Client: A tryptophan stands out on a loop at this site of the target, a HAD family phosphatase from Dehalobacter. I have a 67-residue minibinder against it.

The target sequence is: MDGTLAATDDPIPAQVACKLRSLERQGIRIVFISGRTASYLAGLARGIGICQPLVAGENGGVIFEPLRKWEKKLEAIPHQIGEEMKQDLLKKFPDLWFQPNQTMLTAAPKDFSTVNLLYQAVQALEPVKRNKYKINRYDDCVEVMPKENSKGRALAVVKEILGIRSEEVIVFGNTIVDLPMKDETNDFLMIGDAAAAEGISSYPCIEEALGYLESNL

The starting binder is: MTIIEFVATLDSDSAAVQYAFGMFGEYFEEAEDLTDEEMVALIEKESPPHEQEALIKIFREYRAANQ

Predicted complex (target, then binder):
Amino acid sequence: MDGTLAATDDPIPAQVACKLRSLERQGIRIVFISGRTASYLAGLARGIGICQPLVAGENGGVIFEPLRKWEKKLEAIPHQIGEEMKQDLLKKFPDLWFQPNQTMLTAAPKDFSTVNLLYQAVQALEPVKRNKYKINRYDDCVEVMPKENSKGRALAVVKEILGIRSEEVIVFGNTIVDLPMKDETNDFLMIGDAAAAEGISSYPCIEEALGYLESNL
Amino acid sequence: MTIIEFVATLDSDSAAVQYAFGMFGEYFEEAEDLTDEEMVALIEKESPPHEQEALIKIFREYRAANQ
């Protein structure tokens, strides 16, 4: 049984890191999929003790296996269009930070209370409307990504890389952005109080979901 | 001692320590020849605003411990 895990923006508790390492020693491949860069996810995975990290950064736009020095990009916003959007946003929000992405645009204001205004400005960008890019809003940032990319598409590529099928995959998700992955696994586990779609198990925290996984090995 | 080895000696439940694993891991290992000013500039460029102060503090503690 291979492959697990949606992104985390919060610290990973030591108990969770220990369980992930134990699962890897049992032959389960641990995969992080998140909006963070692939380099960030690889560093985090190695830092918590994952020996064979495989990650999908930028919501699946960049798939990276550091031990093999191997990287695959899916769709990408063209560089010129990305720079145009950054410059337009900086006219209204001069203190934005941009994640150094390869495939998408991530903008974070220093003052998180302005995220909703930023989101409205992103929606109004001509390249966003013209190309029908997807927009994700979080408490601390706004993301713009190619419409063809998703965590689900990245998971499909990961399954091919690992040579595994949906019944060999368990996914832990905590947001609506994670839902496209449910089509690529027989076991999608929602974490937290997010409304579960029909047929999706939900757990209040990752520790309880990992307890389910360990019980069914 | 590398910066990642130094980070591994810190409290792993800390958000700052996990930011440090994420930012100093695979990407920053190739940047070990940078000056202190260059590394701080890289942290400020590559890290979200709310993580930067903690990362700079960890980096400076690393330099102090390693001359």

Consultant: That is target Trp97, which meets binder Pro48, Pro49 and the nearby backbone. Every structure and binding outcome we discuss is a computed prediction, not a measurement.

Client: What about p.Gln18Thr? Binder Gln18, in helix 2, rests on target Pro11 and Ile12 and hydrogen-bonds to the Ile12 backbone.

Consultant: It ranks far worse than the start, which remains the current lead. No reliable bound arrangement emerges. Threonine is probably too short to reach that backbone.

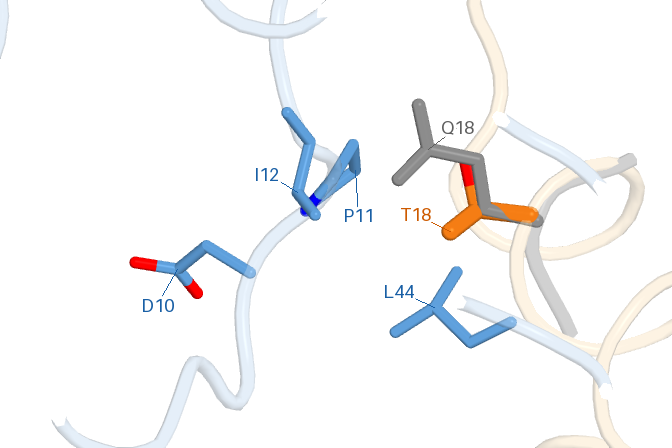
The p.Gln18Thr substitution is overlaid on the earlier pose near target Pro11 and Ile12, with the old side chain gray, the new one orange and the target blue. In every panel, a dashed line is a polar contact in that particular model; the text counts only contacts that most of the models share.

Client: And p.Tyr19Leu? This helix 2 tyrosine only grazes target Arg36 and Tyr40.

Consultant: That candidate ranks better and becomes the current lead. Leucine grazes the same pair, so contacts don't explain the gain; it may suit the helix better.

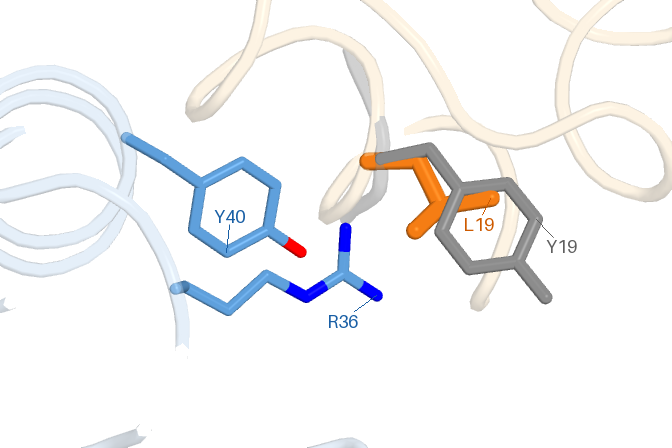
The p.Tyr19Leu substitution appears beside target Arg36 and Tyr40.

Client: How about p.Phe21Asn with p.Met23Val? In helix 2, Phe21 lies against target Gly47, and Met23 brushes target Tyr40.

Consultant: Together they rank far lower, and the binder cannot be placed with confidence. Lost nonpolar surface is a plausible cause, though neither substitution is isolated.

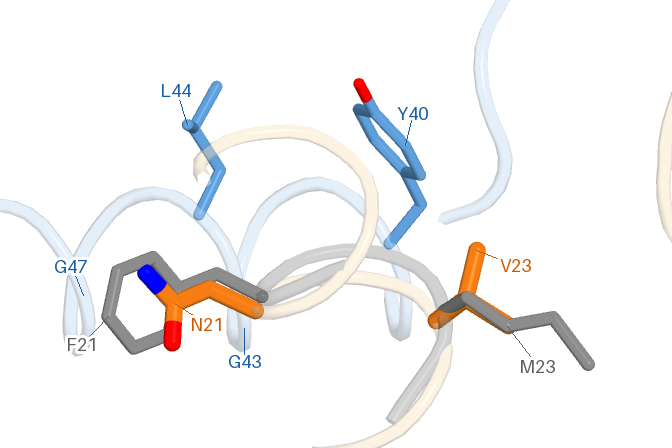
The earlier pose carries p.Phe21Asn and p.Met23Val near target Tyr40, Leu44 and Gly47.

Client: Take p.Gln18Trp with p.Phe21His. Gln18 has its original contacts plus target Leu44, while Phe21 covers target Gly47.

Consultant: This pair is predicted to bind far more weakly, with no dependable placement. Tryptophan may be too bulky to reproduce glutamine's hydrogen bond, and histidine too polar for its patch.

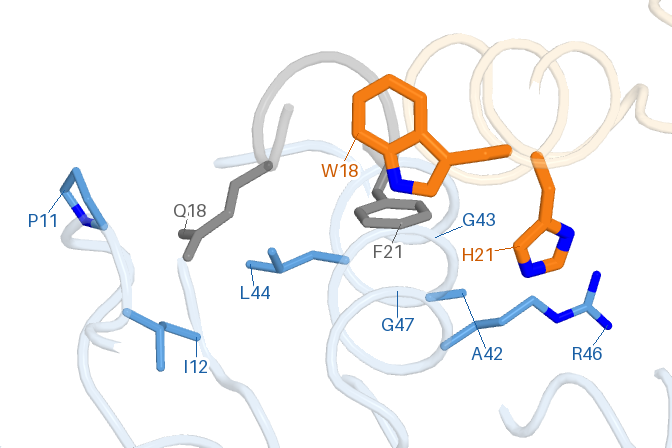
An overlay on the earlier pose shows p.Gln18Trp and p.Phe21His by target Pro11, Ile12, Leu44 and Gly47.

Client: What of p.Leu19Gln with p.Glu51Ile? Leu19 skims target Arg36 and Tyr40, and Glu51, in helix 5, forms a salt bridge with that arginine.

Consultant: The candidate ranks far below the current lead, and its docking is uncertain. Isoleucine cannot pair with a charge, which may matter, but a polar residue at 19 could also contribute.

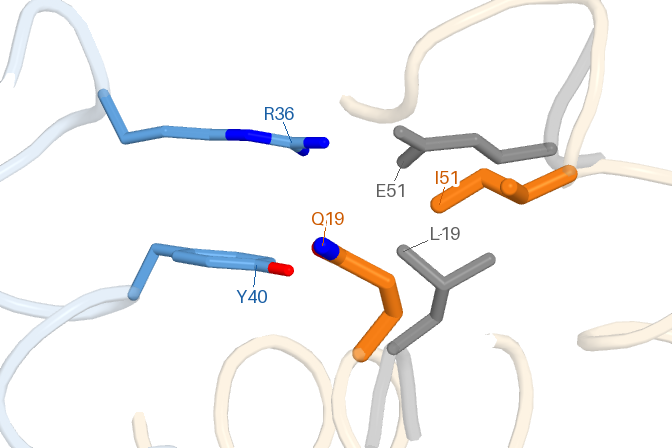
Target Arg36 and Tyr40 are drawn with p.Leu19Gln and p.Glu51Ile on the earlier pose.

Client: Then p.Tyr27Glu with p.Glu46Arg? Binder loop residue Tyr27 has no steady target contact; Glu46, in helix 4, lightly touches target Trp97 and Pro100.

Consultant: They rank far worse, leaving no trustworthy complex. The old contacts hardly explain that; the substitutions might disturb the binder's own fold.

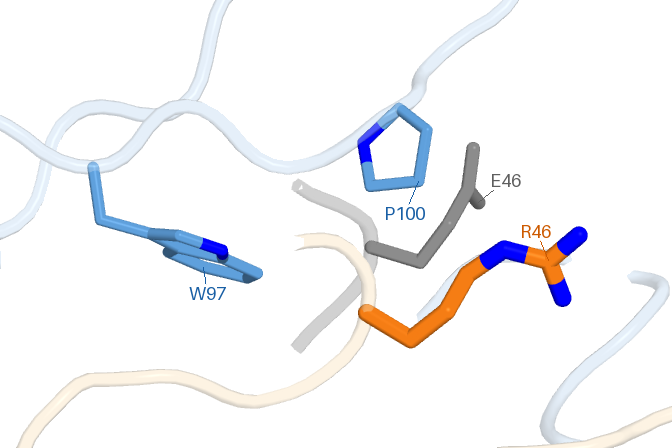
The p.Glu46Arg substitution is shown with target Trp97 and Pro100.

Client: What happens with p.Ala8Arg in helix 1 and p.Ser12Pro in the following loop? Neither original residue touches the target consistently.

Consultant: Tighter binding is predicted, and both carry forward. Neither new residue makes a steady contact in this candidate, so the reason is unclear. Proline might stiffen the loop, but the credit cannot be divided.

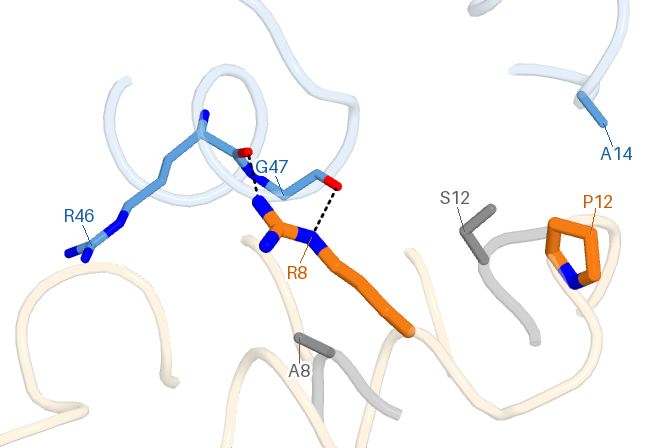
The p.Ala8Arg and p.Ser12Pro substitutions appear with target Ala14, Arg46 and Gly47.

Client: Consider p.Glu46Ile with p.Glu51Gly. Glu46 brushes target Trp97 and Pro100, and Glu51 pairs with target Arg36.

Consultant: That ranks far lower. Ile46 settles against target Pro100 and binder Met23 against target Tyr40, but the salt bridge is gone. Its loss, or glycine loosening helix 5, probably outweighs the added packing.

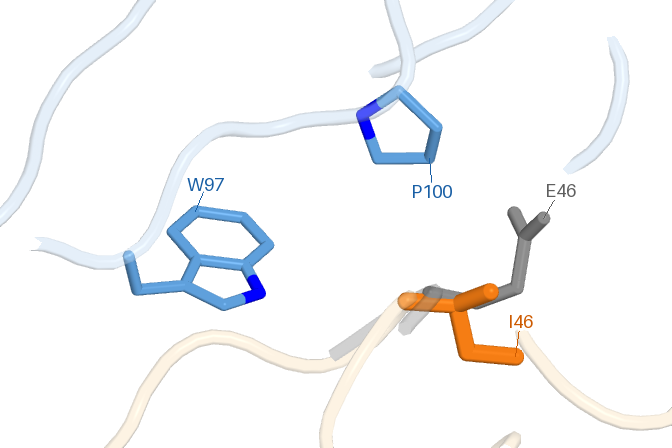
Target Trp97 and Pro100 are drawn beside p.Glu46Ile.

Client: And p.Asp13Phe? This loop aspartate hydrogen-bonds to the backbone of target Ala14.

Consultant: Predicted binding is far weaker, without a convincing bound position. A phenyl ring cannot supply a side-chain hydrogen bond and may crowd the loop.

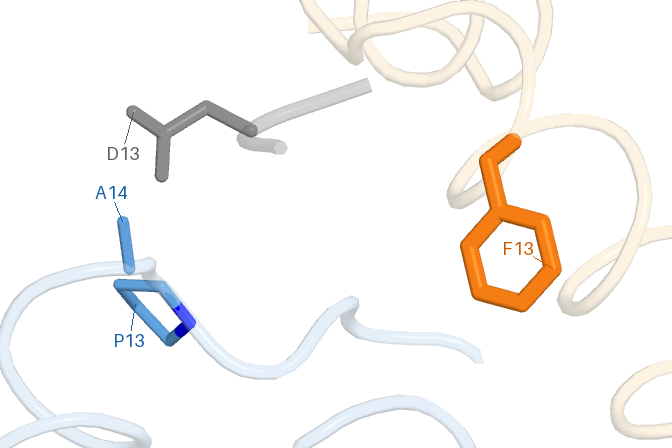
The p.Asp13Phe substitution is laid onto the earlier pose by target Pro13 and Ala14.

Client: How does p.Phe28Glu fare? Phe28, in helix 3, has no lasting contact with the target.

Consultant: It ranks higher and gives us the current lead. Glu28 forms a salt bridge with target Arg46, which likely more than offsets binder Gln18 losing its packing against target Leu44.

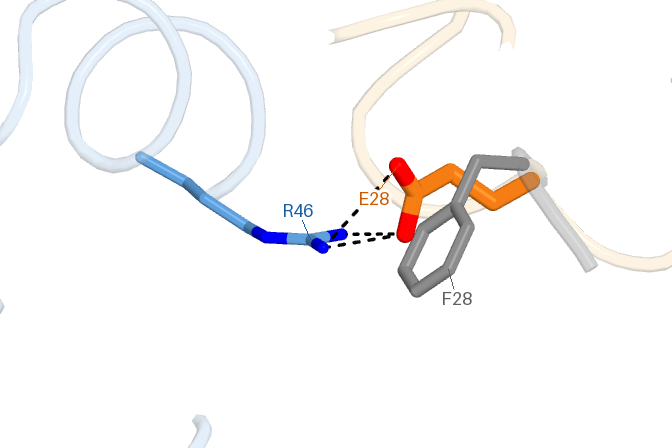
The p.Phe28Glu substitution is shown next to target Arg46.

Client: What about p.Gly22Glu? This helix 2 glycine makes glancing contact with target Ser39, Tyr40, Gly43 and Leu44.

Consultant: It ranks far worse, and the binder finds no reliable seat. The helices probably approach too closely here to admit a long, charged side chain.

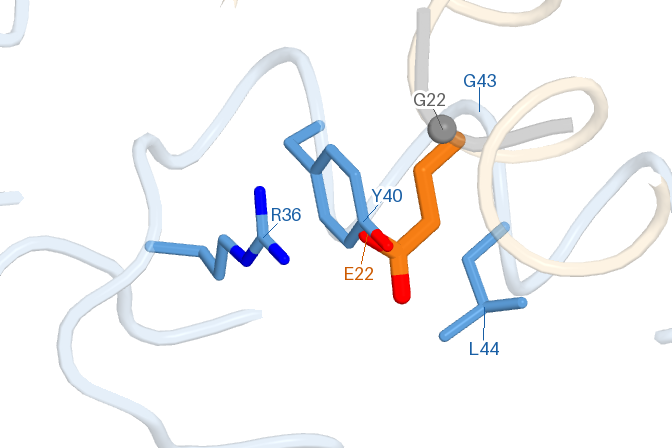
On the earlier pose, p.Gly22Glu appears among target Arg36, Tyr40, Gly43 and Leu44.

Client: And p.Phe21Thr? Phe21 now nestles against target Leu44, Gly47 and Ile48.

Consultant: The candidate is predicted to bind far more weakly. Thr21 keeps Leu44 and Gly47 but misses Ile48, while binder Glu26 trades packing against target Ala42 for a hydrogen bond to target Ser39. This patch seems to need a large nonpolar side chain.

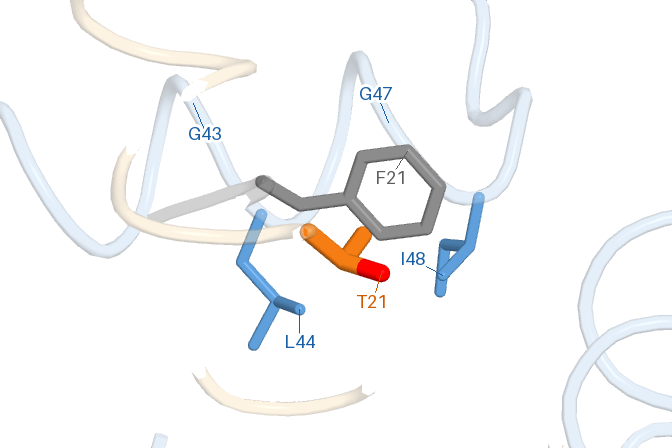
The p.Phe21Thr substitution is drawn with target Leu44, Gly47 and Ile48.

Client: What does p.Gly22Leu do, where glycine skims the target helix from Ser39 to Leu44?

Consultant: It ranks far lower, with no credible docking. Charged and nonpolar replacements both fare badly, which suggests a lack of room.

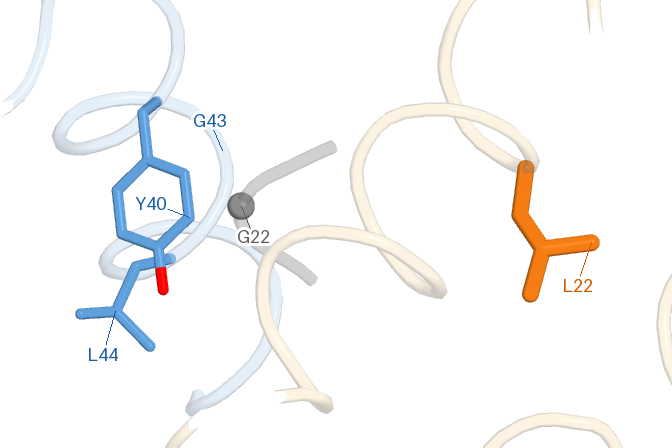
An overlay on the earlier pose places p.Gly22Leu by target Tyr40, Gly43 and Leu44.

Client: How about p.Glu28Tyr with p.Glu46Asn? Glu28 bridges to target Arg46, and binder Glu46 grazes target Trp97 and Pro100.

Consultant: The pair ranks worse, though less severely than the other setbacks so far. Tyr28 merely brushes the arginine, while Asn46 keeps the same light contacts. The lost salt bridge is the likelier cause, although both changed together.

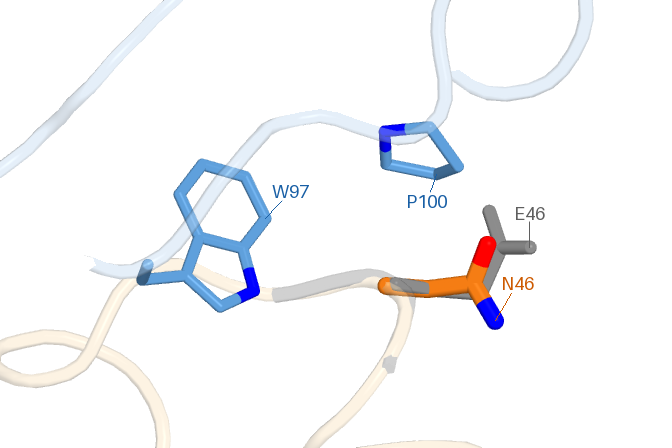
The p.Glu46Asn substitution appears beside target Trp97 and Pro100.

Client: And p.Gly25Lys? The backbone of this helix 2 glycine hydrogen-bonds to target Arg46.

Consultant: Far weaker binding is predicted, and the placement is unreliable. Lysine may repel the arginine, or the end of the helix may need a backbone shape that favors glycine.

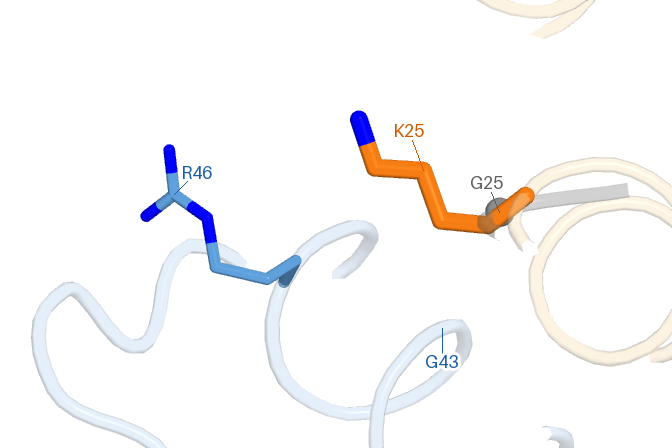
Target Gly43 and Arg46 are shown with p.Gly25Lys.

Client: What of p.Met23Ser? Met23 makes only faint contact with target Tyr40.

Consultant: It ranks far below the current lead, with no well-defined complex. So faint a contact doesn't explain the drop; methionine may help hold helix 2 within the binder.

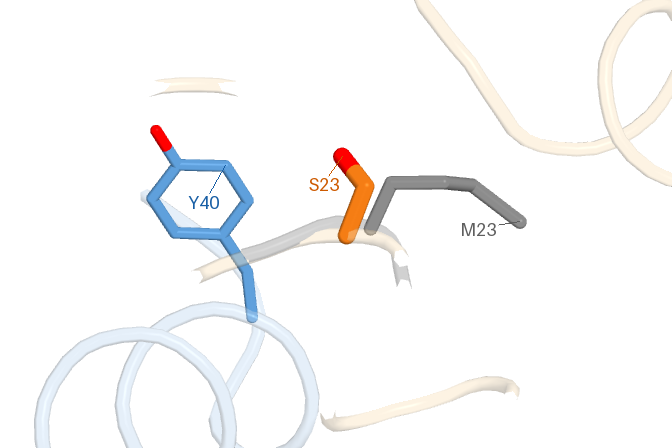
The p.Met23Ser substitution is superimposed on the earlier pose near target Tyr40.

Client: Which candidate is best overall?

Consultant: The one carrying p.Ala8Arg, p.Ser12Pro, p.Tyr19Leu and p.Phe28Glu ranks far better than the start, and its interface is confidently predicted. In this complex, Arg8 hydrogen-bonds to the backbone of target Arg46 and Gly47, and Pro12 rests on target Ala14, though neither contact is steady when those substitutions first appear.

Its sequence is: MTIIEFVRTLDPDSAAVQLAFGMFGEYEEEAEDLTDEEMVALIEKESPPHEQEALIKIFREYRAANQ

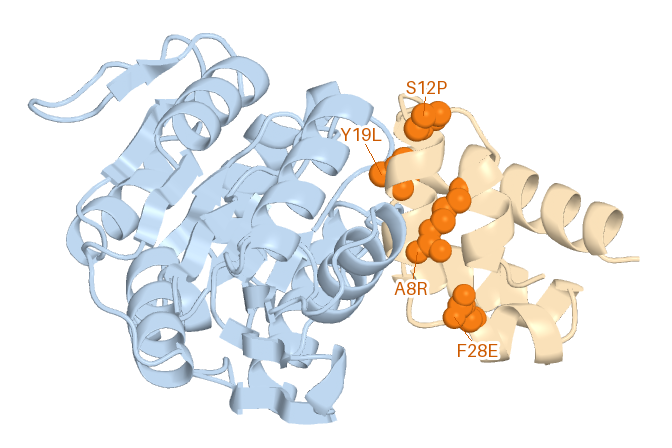
The whole final complex shows the target in pale blue and the binder in pale orange, with side chains that differ from the start as orange spheres.

Client: So what does this target want from a binder?

Consultant: The predictions favor a close-fitting helix 2, with Gln18 reaching the target's Ile12 backbone, a large nonpolar Phe21 over target Leu44, Gly47 and Ile48, and glycines at 22 and 25. Leucine at 19 and methionine at 23 are preferred despite sparse contacts.

Around that helix, they favor Asp13 bonding to the target's Ala14 backbone, and glutamates at 28 and 51 facing target Arg46 and Arg36 respectively, though the evidence for 51 comes only from paired substitutions. Binder Pro48, Pro49 and the nearby backbone hold target Trp97, and binder His50 meets target Phe112, but no candidate tests those side chains.

The predictions argue against enlarging either glycine, shortening the side chains at 18, 21 or 23, putting a bulky ring at 13, or giving up a salt bridge for extra packing.